The target is the sulfurtransferase complex subunit TusB from Oceanospirillales.

Target sequence: MTLHILNRSAFSSATPDDALRAAVPGDALVLVEDGVYCALDARWCASLPLDVAVYVLSEDLEARGLGARTDARVQTVTVDDFVELTATHSQSISWF

Starting minibinder sequence: GDELEEKILEVRSKIQNQMLEVAKEKVKGKSKKKKQKVYRVLLRFFRNHAGYLGSGDSEEEVEEFEKRLEEVLS

This is the structural model for those sequences.
Amino acid sequence: MTLHILNRSAFSSATPDDALRAAVPGDALVLVEDGVYCALDARWCASLPLDVAVYVLSEDLEARGLGARTDARVQTVTVDDFVELTATHSQSISWF
Amino acid sequence: GDELEEKILEVRSKIQNQMLEVAKEKVKGKSKKKKQKVYRVLLRFFRNHAGYLGSGDSEEEVEEFEKRLEEVLS
Repeated sequence: MTLHILNRSAFSSATPDDALRAAVPGDALVLVEDGVYCALDARWCASLPLDVAVYVLSEDLEARGLGARTDARVQTVTVDDFVELTATHSQSISWF
Repeated sequence: GDELEEKILEVRSKIQNQMLEVAKEKVKGKSKKKKQKVYRVLLRFFRNHAGYLGSGDSEEEVEEFEKRLEEVLS
């Protein structure tokens, strides 16, 4: 099971769409840095696979002033949760 | 540069330091191989950051980060 780490916005890059195409059932996707903007992008979120867990780093949301506006499909996580995700997945792919 | 962009880069550095501190706590008591697995993922993640590697990055910044990772492992 792969952890996909995405740090680019769908507004500035096709990389977020590539990550959605690469994710398979049982994978997780975590939005960090500018990737947190994807959690507010209705088009991108509407394309989320049902069998892929999707997370957003709360610290990066807070840094950008984006608190309570994230899509319901996206679960907010802390740095502690992020490090745990890196420890519990067999591999990771960074999308930059 | 943009004052907001500078603040975001400063927060990025603080988050990365926080990730290292959390990783040290989570691997406490684990084998050296498990510590290295976690830190290798974090190192690869940090090397892909534009703020550390892409915008006038320096080998010095990468080397300093690697030293900090090695200190945590020792």

All structures and effects described here are computed, so each outcome reflects a predicted interface and not a laboratory measurement.

The first mutant combines V11T and V22W in the binder's first helix, where Val11 rests on the target's Ala63 and Val22 on its Asp80 and Val83. Once both changes are made, binding is expected to decrease relative to the starting design, which remains the baseline. No reliable bound arrangement emerges. Tryptophan may be too bulky, or threonine too polar, but the two effects cannot be separated.

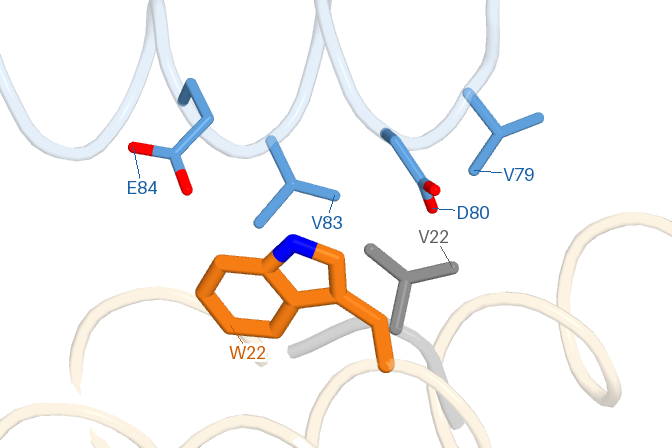
V22W beside the target's Val79, Asp80, Val83 and Glu84, with the old side chain in gray, the new one in orange and target residues in blue. The close-ups each come from a single predicted structure, whose polar contacts are dashed; the discussion ignores those that don't recur across predictions.

The next mutant carries H49R and E61L. His49, in the second helix, hydrogen-bonds to the target's Glu33, while Glu61, in the third, has no lasting target contact. With these present, the binder's hold is predicted to tighten, and the mutant becomes the baseline. Arg49 forms a salt bridge with Glu33, and the binder's Lys7 gains contact with the target's Ala63. Since Leu61 stays off the interface, the charge pair is the likelier explanation, though it is not tested alone.

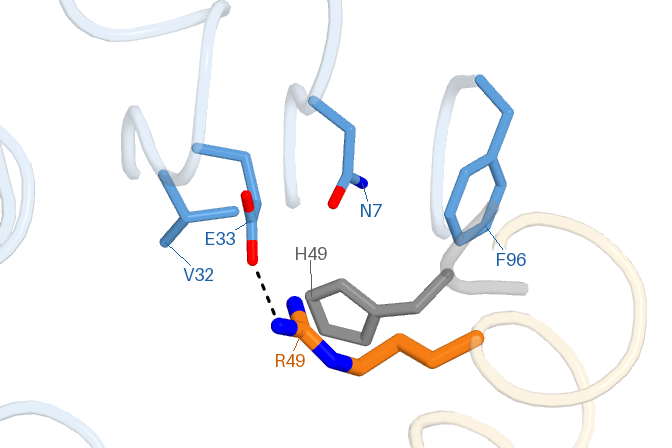
H49R with the target's Asn7, Val32, Glu33 and Phe96.

A23G alters a first-helix residue that grazes the target's Val83, and F45L a second-helix residue lying against its Ile5 and Phe82. For this mutant, predicted binding deteriorates sharply, and the baseline stands. The model cannot place the binder with confidence. Leucine may underfill the hydrophobic site, and glycine may destabilize the helix.

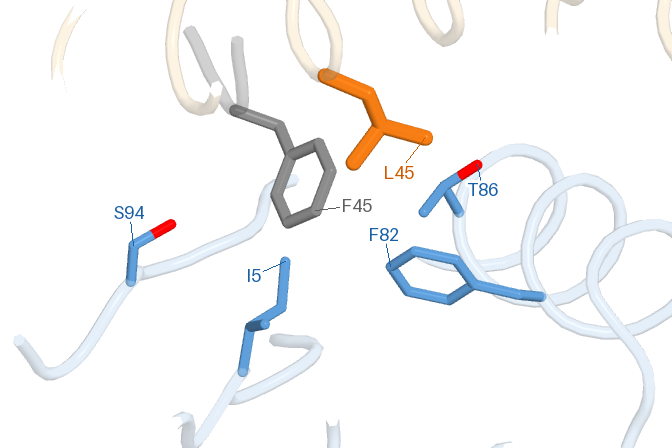
F45L with the target's Ile5, Phe82, Thr86 and Ser94.

I8F is paired with L42T. The binder's Ile8 leans on the target's Arg64, and Leu42 lightly brushes its Phe82, Val83 and Thr86. The prediction is greatly reduced binding, so neither change is kept. Again there is no trustworthy pose. The ring could crowd Arg64, or threonine could weaken the nonpolar face of the second helix.

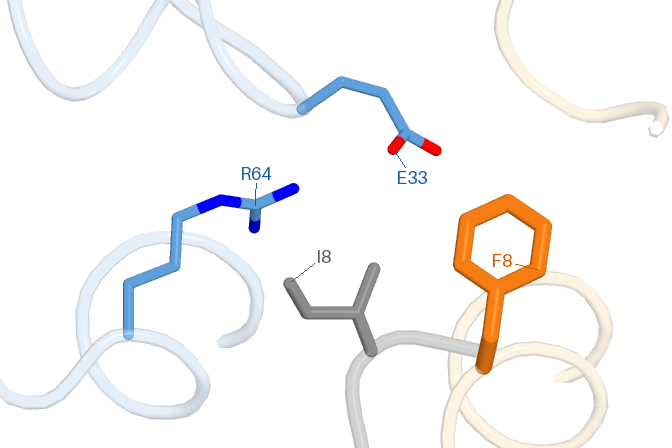
I8F, laid onto the earlier design's pose, with the target's Glu33 and Arg64.

V41M alone changes a second-helix residue that touches the target's Thr86. The V41M form is modelled to grip the target much more tightly, and it becomes the baseline. Met41 retains Thr86 and also reaches the target's Gln91 and Ser92. Its long, flexible side chain probably covers surface that valine cannot reach.

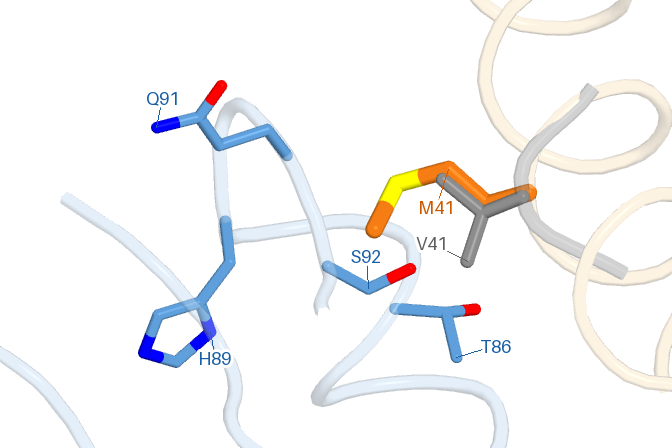
V41M with the target's Thr86, His89, Gln91 and Ser92.

V22A and N48H follow. Val22 sits against the target's Asp80 and Val83, and Asn48, in the second helix, against its Ser94 and Phe96. The pair appears detrimental to predicted binding and is dropped. Both new residues keep those partners, but the binder's Lys26 loses its packing and salt bridge with Asp80. That loss may contribute, although neither change can be singled out.

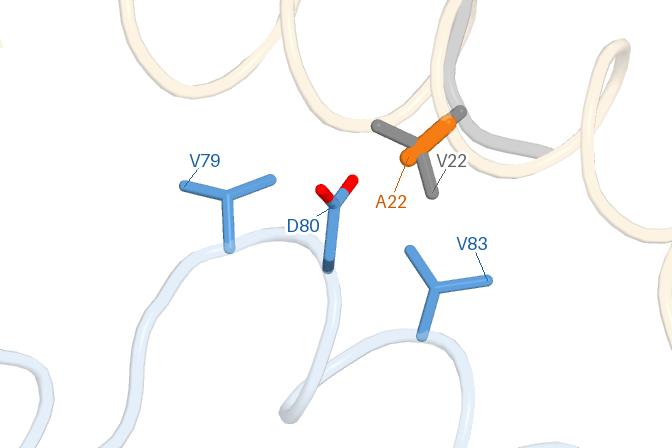
V22A with the target's Val79, Asp80 and Val83.

M19L replaces a first-helix methionine spanning the target's Val79, Phe82 and Val83. With this change, binding is expected to fall far below the baseline, which is retained. Leu19 touches Val79 and Phe82 but misses Val83. Hydrophobicity alone seems insufficient here, as the shorter, branched side chain cannot cover the whole patch.

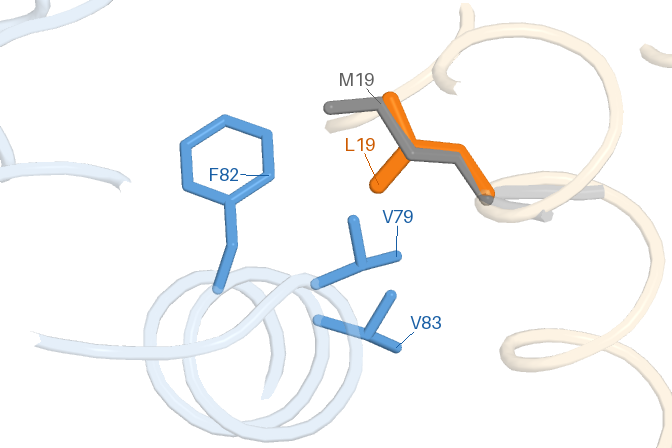
M19L with the target's Val79, Phe82 and Val83.

G1S changes the binder's N-terminus, which has no stable target contact, and M41T replaces the methionine lying across the target's Thr86, Gln91 and Ser92. Provided both are present, the modelled hold loosens, and the baseline is unchanged. Ser1 remains free, while Thr41 keeps Thr86 and hydrogen-bonds to Ser92 but loses Gln91. The binder's Arg12 and Ile15 also shed packing contacts. The hydrogen bond probably cannot replace methionine's reach.

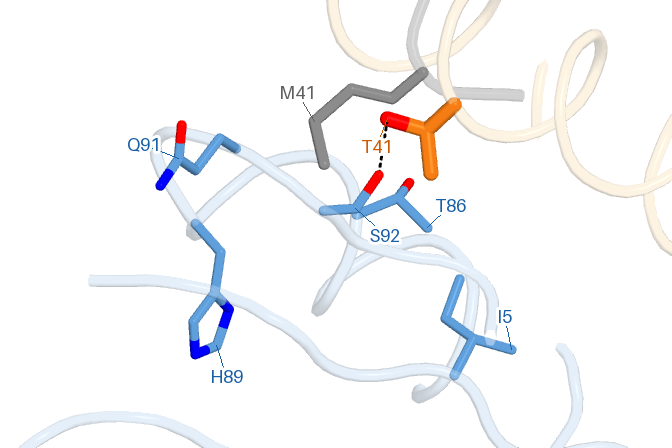
M41T with the target's Ile5, Thr86, His89, Gln91 and Ser92.

R12N and R49S remove the two binder arginines that form salt bridges with the target's Glu33; Arg12 also lies near the target's like-charged Arg64. For this mutant, computed binding deteriorates, and both arginines stay. Asn12 touches Glu33 and hydrogen-bonds to Arg64, while Ser49 and the binder's Gln16 hydrogen-bond to Glu33. These neutral bonds apparently fail to compensate for the salt bridges, although lost packing at the binder's Ile15 and Phe45 may also matter.

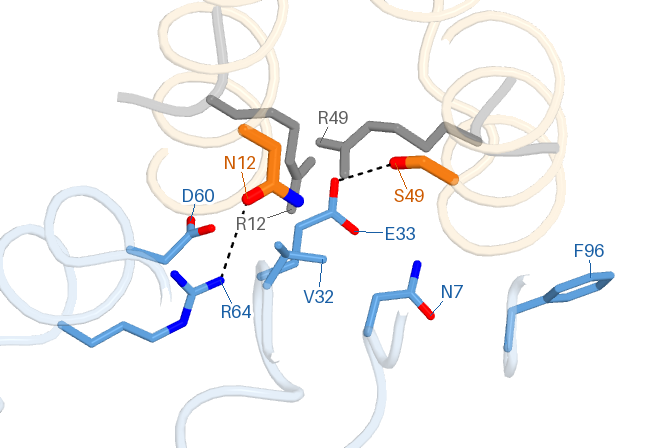
R49S and R12N with the target's Asn7, Val32, Glu33, Asp60, Arg64 and Phe96.

K37V and R44K both lie in the second helix, where Lys37 hydrogen-bonds to the backbone of the target's Ala87 and Arg44 only skims its Ser92. The model calls for enhanced binding, making this mutant the baseline. Val37 nestles against Ala87, and Lys44 hydrogen-bonds to the Ser92 backbone, though the binder's Tyr52 loses contact with the target's Arg8. Either the nonpolar contact or the better-placed amine could explain the gain.

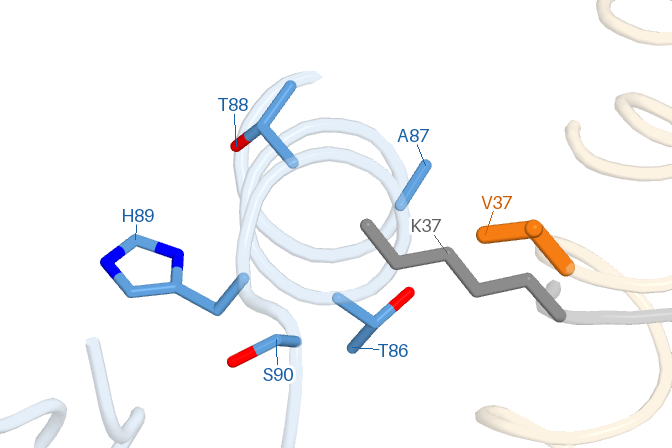
K37V with the target's Thr86, Ala87, Thr88, His89 and Ser90.

M41T is next combined with N48H. In the new baseline, Met41 contacts the target's Thr86 and Gln91, while Asn48 hydrogen-bonds to its Ser94 and rests on Ser94 and Phe96. This form is predicted to grip much less tightly and is set aside. Thr41 trades Gln91 for Ser92, and His48 retains only Phe96. New contacts from the binder's Lys34 and Val38 to the target's Ala87 seemingly do not offset these losses.

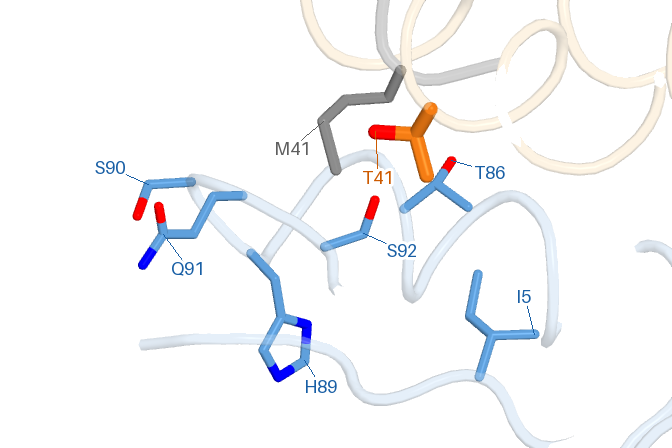
M41T with the target's Ile5, Thr86, His89, Ser90, Gln91 and Ser92.

Another mutant joins M41T, at the same Thr86 and Gln91 contact, to E71K, at a third-helix position without a regular target partner. The combination appears strongly detrimental in the model, leaving the baseline in place. Lys71 stays off the interface, and Thr41 again exchanges Gln91 for Ser92. Position 41 is therefore the likelier cause.

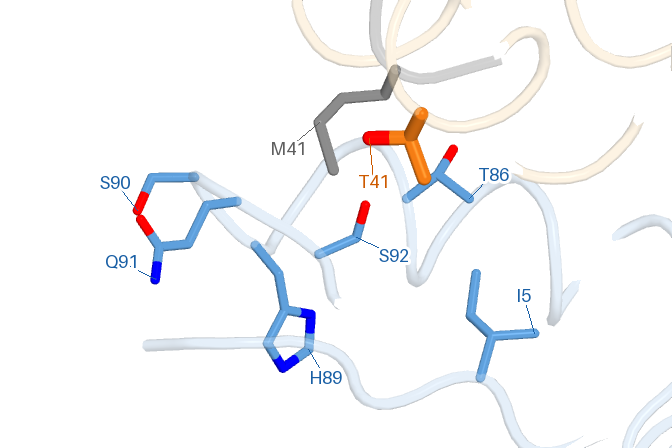
M41T among the target's Ile5, Thr86, His89, Ser90, Gln91 and Ser92.

S13K changes a first-helix residue with no persistent target contact, while V22A shortens the valine on the target's Asp80 and Val83. Binding is expected to stay about level with the baseline, which is kept. Lys13 finds no partner, and Ala22 preserves both contacts. The salt bridge from the binder's Lys26 to Asp80 disappears again, suggesting that it is dispensable and that N48H may have caused the earlier decline with V22A.

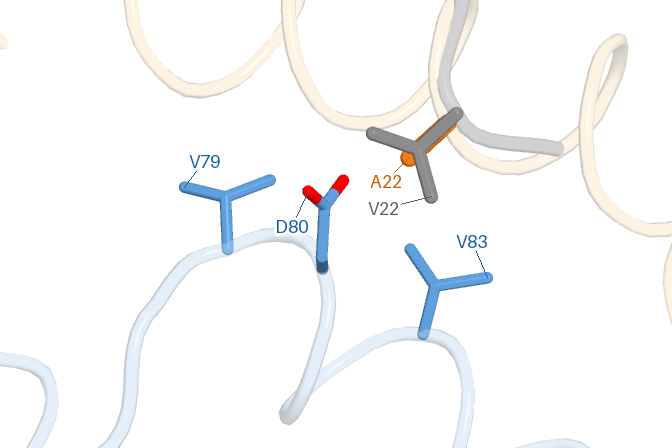
V22A beside the target's Val79, Asp80 and Val83.

Q18T alters a first-helix residue touching the target's Val79, and N48H the asparagine engaging its Ser94 and Phe96. With both present, the predicted hold loosens considerably, and neither is adopted. Thr18 still touches Val79, and His48 keeps both partners and the hydrogen bond. The contacts do not explain this result.

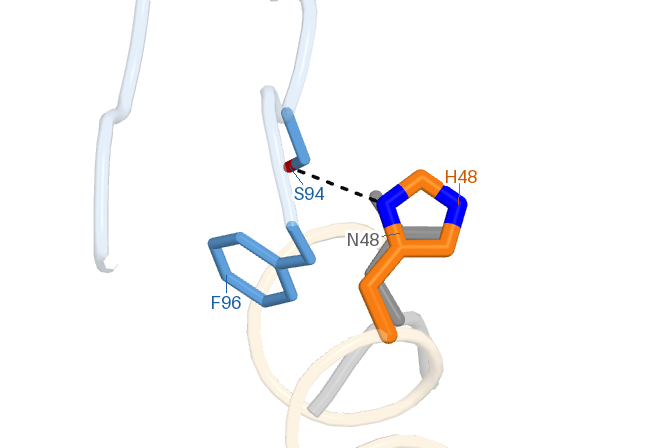
N48H with the target's Ser94 and Phe96.

I15L and Y52S affect separate helices. The binder's Ile15 fits against the target's Leu57, Glu59 and Val79, and Tyr52 against its Phe96. For this mutant, modelled binding deteriorates markedly, so the baseline holds. Leu15 loses Leu57, and Ser52 has no consistent contact. Altered branching and the missing aromatic ring are both plausible causes.

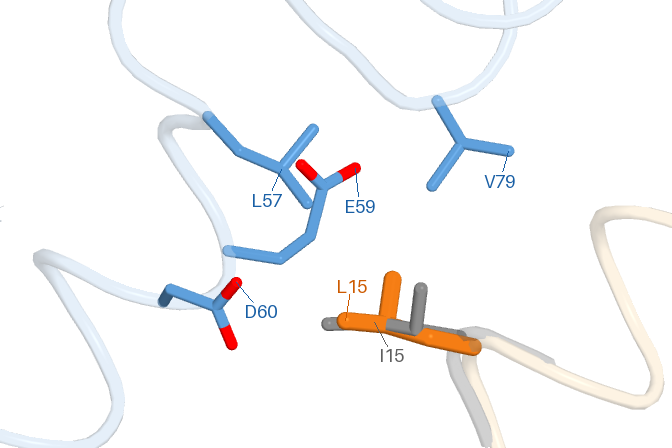
I15L with the target's Leu57, Glu59, Asp60 and Val79.

K34T replaces a second-helix lysine that just reaches the target's Ala87, while N48H again changes the partner of its Ser94 and Phe96. The prediction is much weaker binding, and the mutant is discarded. Thr34 makes no lasting contact, and His48 packs against both partners without the hydrogen bond. Every mutant containing His48 is predicted to bind less well, which casts suspicion on it. However, it never appears alone, and loss of that bond cannot explain every case.

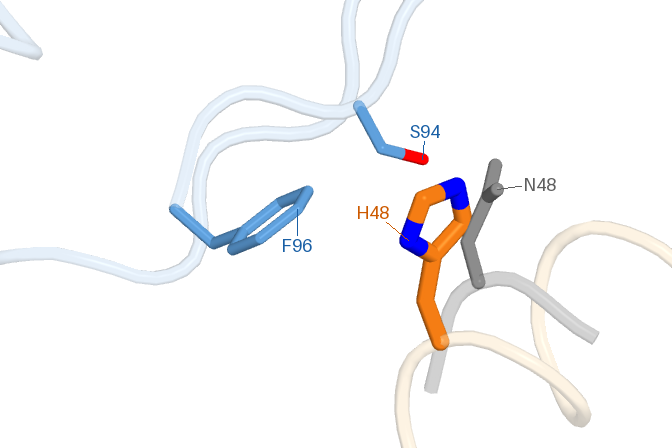
N48H beside the target's Ser94 and Phe96.

M41T is then made by itself, replacing the methionine on the target's Thr86 and Gln91. This form is computed to grip far less tightly, and Met41 stays. Thr41 touches Thr86 and hydrogen-bonds to Ser92, but Gln91 is lost, as is the packing of the binder's Asn48 on the target's Ser94. This change alone thus suffices for a large predicted loss. Both threonine and the original valine fall short of Gln91, supporting the inference that length matters here.

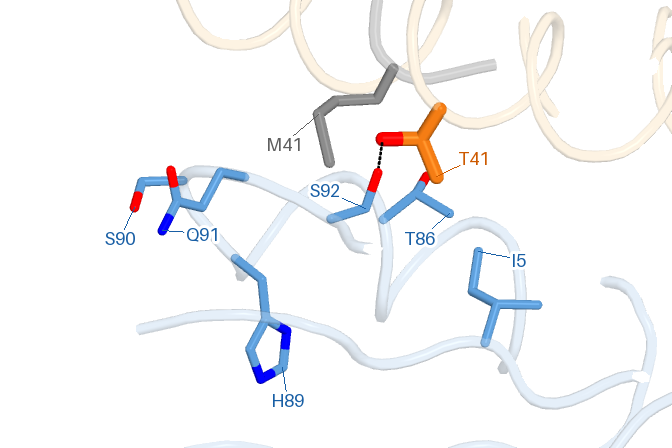
M41T near the target's Ile5, Thr86, His89, Ser90, Gln91 and Ser92.

The best design carries K37V, V41M, R44K, H49R and E61L. It has a confidently modelled interface and is predicted to bind far better than the starting design.

Final sequence: GDELEEKILEVRSKIQNQMLEVAKEKVKGKSKKKKQVVYRMLLKFFRNRAGYLGSGDSEELVEEFEKRLEEVLS

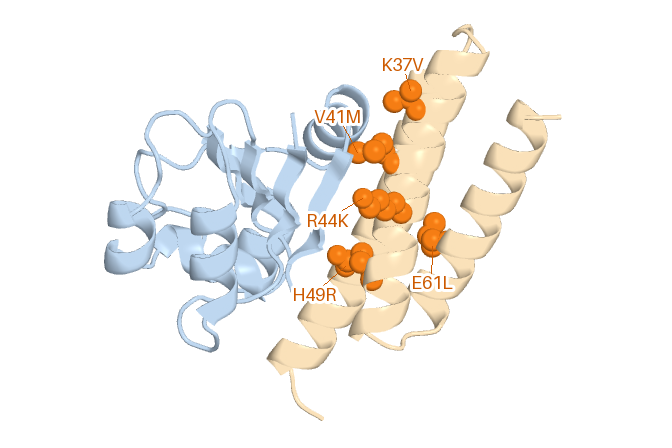
The final complex, with the target in pale blue, the binder in pale orange and side chains that differ from the start as orange spheres.

The predictions most clearly favor long, flexible, nonpolar side chains at binder positions 19 and 41: methionine across the target's Val79, Phe82 and Val83, and methionine reaching its Thr86 and Gln91. Evidence from paired changes supports arginines at 12 and 49 facing the target's Glu33, valine at 37 against its Ala87, and lysine at 44 bonding to its Ser92 backbone. It also favors retaining the binder's Ile15 against the target's Leu57, Phe45 against Ile5 and Phe82, Asn48 at Ser94, and Tyr52 against Phe96. Position 22 appears to tolerate valine or alanine.

The predictions argue most firmly against leucine at 19 and short side chains at 41, even when these add a hydrogen bond. More tentatively, they disfavor histidine at 48, bulky aromatics at 8 or 22, and neutral replacements for the arginines around the target's Glu33.